User: A histidine sits among acidic and hydrophobic residues on the C-terminal helix of my target, a YopX protein domain-containing protein from Bacteroidota.

The target sequence is: MVRFTHLGTWGNPYSYRLEQNKSQITATYSKTDGLGGYQAGKRIEQGSKKMNLEKWNAVIEKMNSIDFWNIGTHDENIILDGEEWIFEALIDGRYHFITRNSPDHYDGKDFAELCDLVVHVYNE

The starting antibody Fv is: VH: EVQLVESGGGLVQPGGSLRLSCAASEILFSRYGFRWVRQAPGKGLEWVSDILRSGLTFYADSVKGRFSISRDNSKNTMYLQMSDLRAEDTAVYYCARRDVFPPPPDNVWGQGTTVTVSS VL: DIQMTQSPASLSASVGDRVTISCQASQDIDVNVNWYQHKPGRAPKLLIFDSSKLATGVPSRFSGSGSGTHFTLTISSLQPEDIATYYCLQKFGTPLTFGGGTKVEIK

Here is the predicted structure of the unmutated complex.
Amino acid sequence: MVRFTHLGTWGNPYSYRLEQNKSQITATYSKTDGLGGYQAGKRIEQGSKKMNLEKWNAVIEKMNSIDFWNIGTHDENIILDGEEWIFEALIDGRYHFITRNSPDHYDGKDFAELCDLVVHVYNE
Amino acid sequence: EVQLVESGGGLVQPGGSLRLSCAASEILFSRYGFRWVRQAPGKGLEWVSDILRSGLTFYADSVKGRFSISRDNSKNTMYLQMSDLRAEDTAVYYCARRDVFPPPPDNVWGQGTTVTVSS
Amino acid sequence: DIQMTQSPASLSASVGDRVTISCQASQDIDVNVNWYQHKPGRAPKLLIFDSSKLATGVPSRFSGSGSGTHFTLTISSLQPEDIATYYCLQKFGTPLTFGGGTKVEIK
Repeated sequence: MVRFTHLGTWGNPYSYRLEQNKSQITATYSKTDGLGGYQAGKRIEQGSKKMNLEKWNAVIEKMNSIDFWNIGTHDENIILDGEEWIFEALIDGRYHFITRNSPDHYDGKDFAELCDLVVHVYNE
Repeated sequence: EVQLVESGGGLVQPGGSLRLSCAASEILFSRYGFRWVRQAPGKGLEWVSDILRSGLTFYADSVKGRFSISRDNSKNTMYLQMSDLRAEDTAVYYCARRDVFPPPPDNVWGQGTTVTVSS
Repeated sequence: DIQMTQSPASLSASVGDRVTISCQASQDIDVNVNWYQHKPGRAPKLLIFDSSKLATGVPSRFSGSGSGTHFTLTISSLQPEDIATYYCLQKFGTPLTFGGGTKVEIK
């Protein structure tokens, strides 16, 4: 399972979840009416669909290419009016997560690209 | 208001090359993916290529190995380098912006540029 | 490659008629279908994404349904400005593939 969660200062929280069960990939989008950062709120928009295995493999390949499992969960970068980007993975019993504040504004590009890829493969 | 403008179309002989450009008026060009779709005369729409905001690329089988999609974020421009052109590549080529944040996905298209491959 | 078979190839209807256009996928693609409107001399326009979700700014007379292999686009009350060719697109697998199109005309 992988999940990207976006907590924006000016927008509603949302998440994309990809889950593998054997060769079947299920992708879920969820959006809530809470404030970004610390308020989950009530779910106001959602969708679920099957996803092609090749798209899942592309996400896994990107995780490997950036060395996801060895990247520190937090850094010290803070952006005024920033956004919190959270990427979690649970694969073969191994769990890891990364959180960054507006990583597209600094050396968080690899992490930002991983998150963007999840959004892209869902929205096509 | 966001606009996409294609350019670089024209008449070319079989085996020739052209580079199409898709210029965006968007100052946040680097936050979007882009797509090429074409329509041959008297035919339907055909997906050609995607480029993600990350730079990852995807191609239709009919153009794989001959076409190369790229982007220059400093110029707010996406490109389609076409090589070894064939008569079946004759079409109107449209560029489209792929919205990755927030959904929904496709919301901006160009008006098209015409490529004619003929002796 | 996943094929999308679209029917009918063309249709004529009167203003106010309900119009239904079908797409058939060569394999189960769940809800991974978009619908596009293409008017002569204009860029294509997204109408429906993920089988049934209405794109921003699209009139509510447009609707989509289906999952698996069979999909429909419905115009509940045909208007003169709806003269166009309509295309389904599958986005489950690469390469992305369009249906052959349905040309809609007014009687």

How do they meet?

Model: All structures and outcomes here are a model's predictions, with nothing measured in an assay. Numbering runs sequentially along each chain; binder residues carry VH or VL, and the rest are the target's.

That histidine, H120, lies against VH L52, while the rest of CDR-H2 covers E113, D116 and L117. VL meets K49 through N52, and both chains reach the terminal E124.

User: What does VH S54->K/R98->K/V100->H do?

Model: This mutant ranks level with the start, which remains the working design. VH K54 rests against E113 as serine does, and VH H100 stays peripheral. VH K98 loses arginine's hydrogen bonds to the N123 and E124 backbone, suggesting they are dispensable.

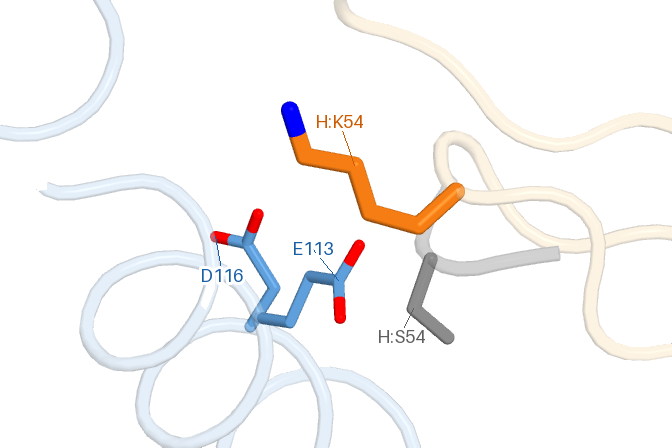
VH S54->K beside E113 and D116, with the old side chain gray, the new one orange and target residues blue. In every panel, a dashed line is a polar contact in that particular model; the discussion ignores those that don't recur across predictions.

User: And VH R98->N/VL F92->P?

Model: It ranks far worse. The model finds no reliable pose, so new contacts cannot explain why. Removing the VL F92 ring from M51 and N52 may hurt, but neither change is isolated.

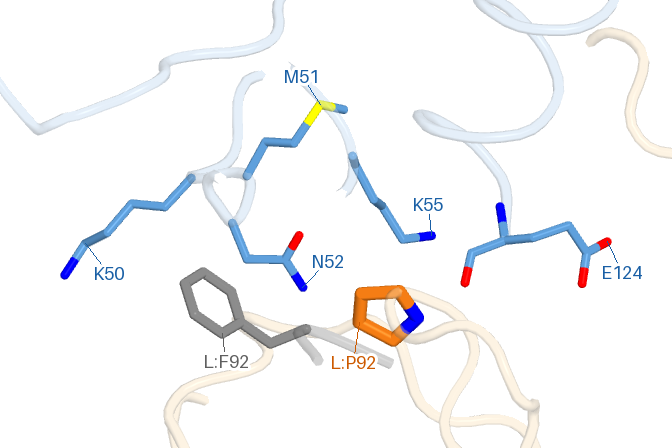
VL F92->P near M51 and N52.

User: How about VH R31->K/L56->D?

Model: It underperforms in silico. VH K31 gains salt bridges to E83 and D104, but VH D56 trades hydrophobic contact with L117 for a negative charge near E113. That trade probably outweighs the gain.

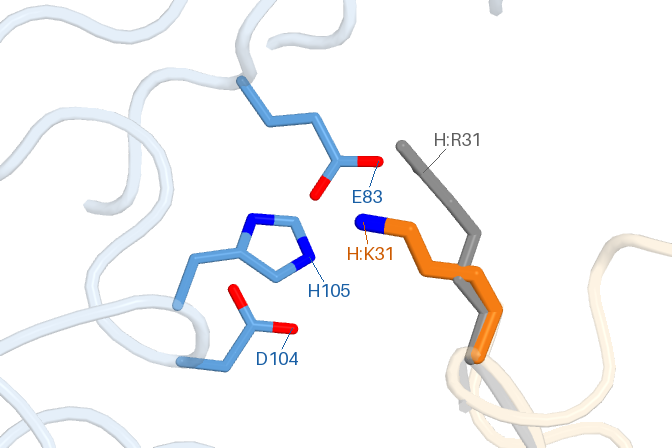
VH R31->K near E83 and D104, with the old binder laid onto the new pose.

User: What happens with VH R31->Y/S54->D?

Model: By the model, it is far less likely to bind. No dependable pose emerges. Aspartate at VH 54 might be repelled by E113, though the bulky tyrosine could also contribute.

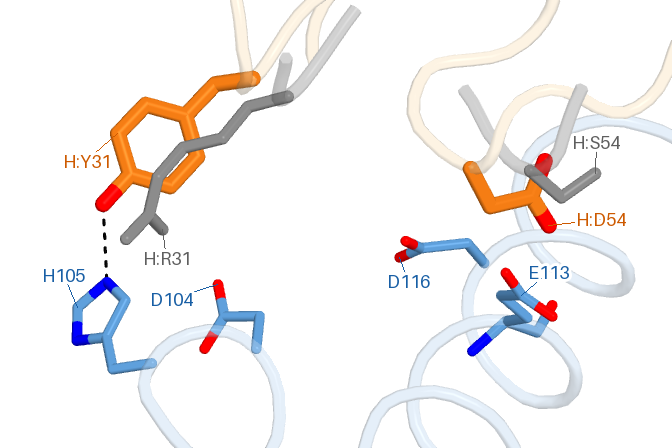
VH R31->Y/S54->D with D104, E113 and D116.

User: And VH V100->E/VL F92->Y?

Model: The ranking hardly moves, so the start stays. VL Y92 preserves the aromatic contact with M51 and N52. VH E100 approaches the like-charged D116, perhaps offset by added packing on L117 and H120.

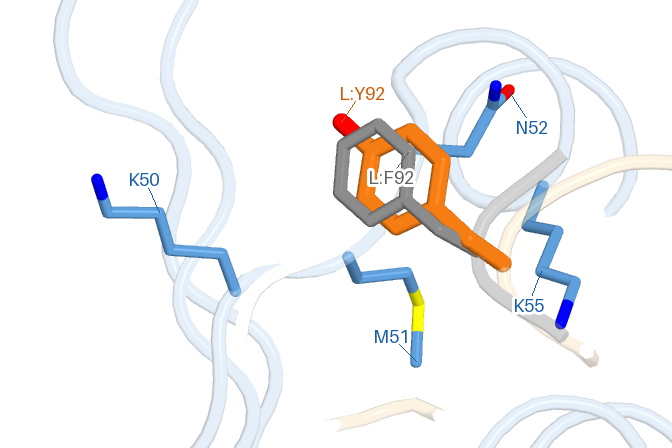
VL F92->Y beside M51 and N52.

User: What about VH R98->L/P105->Q?

Model: It outperforms the start in silico and becomes the working design. VH L98 gives up arginine's contacts with N123 and E124, and VH Q105 grazes K31 instead of N123. The benefit may be indirect: the VH V100 backbone now hydrogen-bonds to Y16 and N123, and VH D50 meets H120.

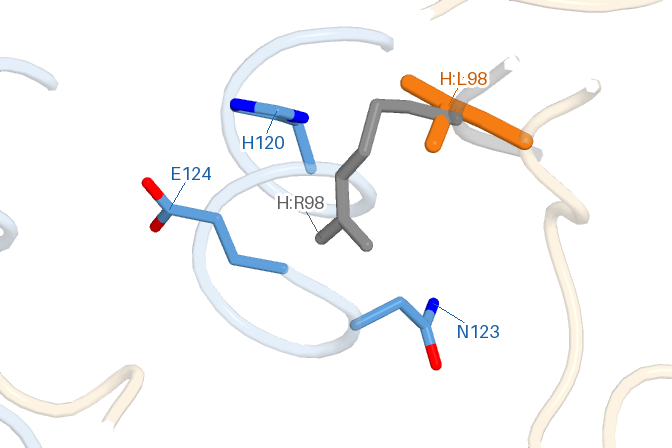
VH R98->L near H120, N123 and E124.

User: How does VH Q105->E/VL D30->F fare?

Model: It is far inferior to the working design by the score. VL F30 still touches K50 but cannot make aspartate's hydrogen bond to its backbone. VH E105 brings negative charge near E45. Either could be costly.

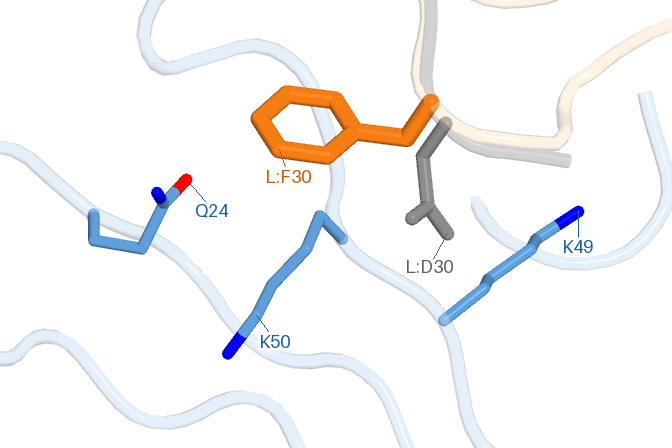
VL D30->F beside K49 and K50.

User: And VH L52->I/VH D99->N/VL F92->Y?

Model: This mutant ranks about the same and is not kept. VH I52 still covers D116 and H120, VH N99 still only brushes N123, and VL Y92 retains M51 and N52. Similar side chains appear to do similar jobs here.

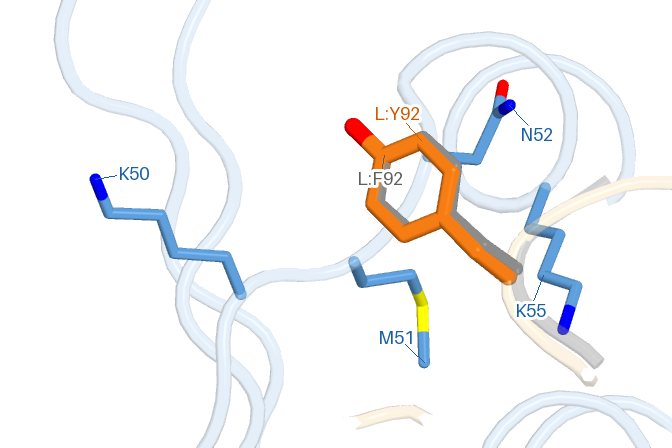
VL F92->Y with K50, M51, N52 and K55.

User: What does VL F92->Q/T94->N do?

Model: It ranks worse. VL Q92 keeps N52 but loses M51, and VL N94 loses a faint contact with E124. Since tyrosine is tolerated at VL 92, the methionine probably favors an aromatic neighbor, though hydrogen bonds also rearrange elsewhere.

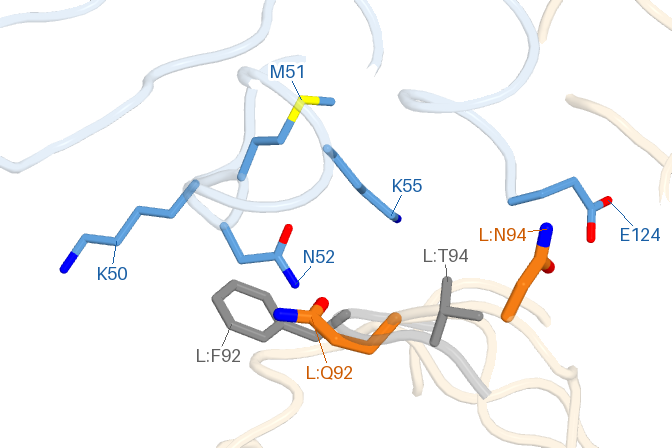
VL F92->Q/T94->N near M51, N52 and E124.

User: How about VH S54->G/VH D99->G/VL D30->Q?

Model: The model rates binding far less likely and offers no trustworthy pose. In the working design, VH S54 hydrogen-bonds to D116 and VL D30 to the K50 backbone. Both bonds are at risk, and the glycines may loosen their loops.

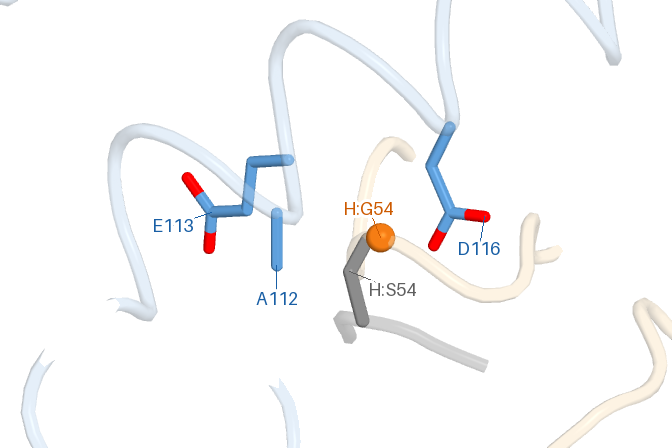
VH S54->G near A112, E113 and D116, with the mutant laid onto the earlier design's pose.

User: And VH L56->I/VL V31->I?

Model: It roughly ties in silico, leaving the working design unchanged. VH I56 keeps E113 but loses L117, while VL I31 sits more fully against K49. These small shifts may cancel.

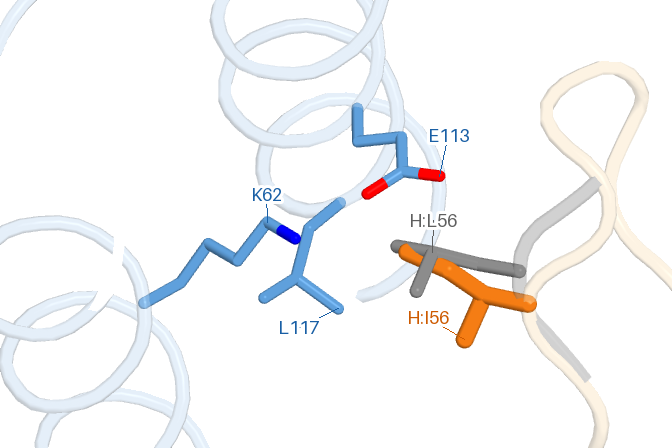
VH L56->I beside E113 and L117.

User: What comes of VH F58->L/VH D106->L/VL K53->N?

Model: By the score, it is inferior. VH L58 loses the ring's contacts with L117 and H120, and the pose shifts. VH 106 has no stable contact either way, and VL N53 loses only glancing ones with Q46 and G47, so the missing ring is the likeliest cause.

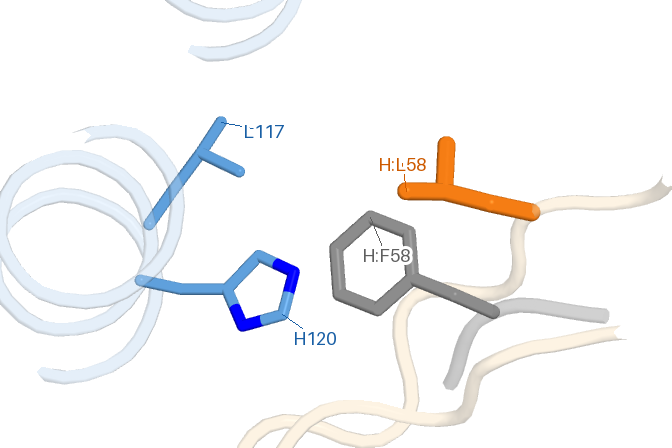
VH F58->L near L117 and H120.

User: And VH S54->N/VH V100->H/VL V31->N?

Model: It underperforms by a wide margin in silico. VH N54 hydrogen-bonds to the E113 backbone instead of D116, and VH H100 loses the backbone bonds to Y16 and N123. A new bond from VL N31 to the S48 backbone apparently cannot compensate. VH H100 also appears in an earlier neutral mutant, so blame is uncertain.

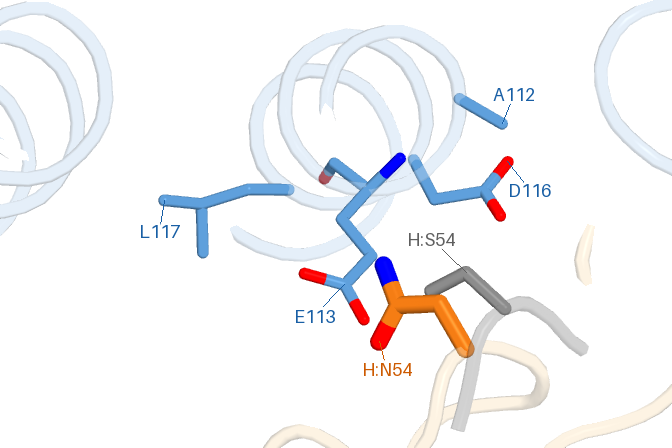
VH S54->N beside E113 and D116.

User: What about VH R53->P/S54->A?

Model: It is more likely to bind, by the model, and becomes the working design. VH P53 rests on D116, whereas arginine lies against W85. VH A54 loses serine's side-chain hydrogen bond but keeps the backbone bond to D116 and fits against A112 and E113. Together they may give a stiffer turn that suits the helix.

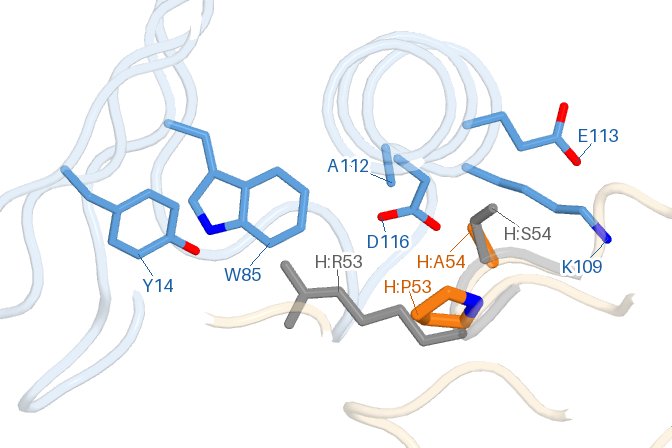
VH R53->P/S54->A with W85, A112, E113 and D116.

User: And VL G93->S/T94->L/P95->Q?

Model: This mutant ranks better and is carried forward. The old residues only skim N52, K55 and E124. Now VL S93 and the VL L94 backbone hydrogen-bond to E54, and the leucine lies along E54 and K55, while VL Q95 makes no lasting contact. Elsewhere, VH R35 gains a salt bridge to E124, and VH D50 no longer sits close to that acid. The broader interface plausibly explains the gain.

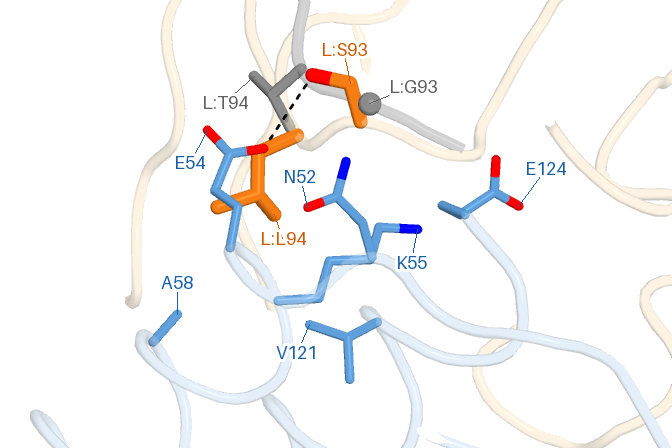
VL G93->S/T94->L near N52, E54 and K55.

User: Which design is best overall?

Model: The one combining VH R53->P/S54->A/R98->L/P105->Q with VL G93->S/T94->L/P95->Q. It ranks far better than the start, and its interface is predicted with confidence.

Its sequence is: VH: EVQLVESGGGLVQPGGSLRLSCAASEILFSRYGFRWVRQAPGKGLEWVSDILPAGLTFYADSVKGRFSISRDNSKNTMYLQMSDLRAEDTAVYYCARLDVFPPPQDNVWGQGTTVTVSS VL: DIQMTQSPASLSASVGDRVTISCQASQDIDVNVNWYQHKPGRAPKLLIFDSSKLATGVPSRFSGSGSGTHFTLTISSLQPEDIATYYCLQKFSLQLTFGGGTKVEIK

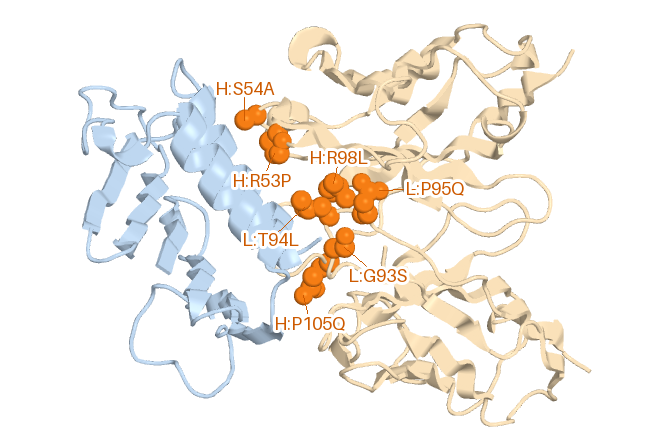
The final complex, with the target pale blue, the binder pale orange and side chains that differ from the start as orange spheres.

User: What does this target want from a binder?

Model: The changes come in groups, so single-position preferences are inferences. Along the helix bearing H120, the predictions favor a compact turn at VH P53 and VH A54, aliphatic side chains at VH 52 and VH 56, and an aromatic ring at VH 58. VH R31 and VH R35 pair with E83 and E124, while VH F101 and VH P102 meet the target's tyrosines. VH 98 need not touch the target.

On the other chain, they favor VL D30 and VL N32 hydrogen-bonding to the K50 backbone, VL D50 pairing with K49, an aromatic VL 92 over M51, and a small polar VL 93 with a hydrophobic VL 94 at E54 and K55.

They disfavor new acids near E113 or E45, replacing VL D30, and removing the rings at VH 58 or VL 92.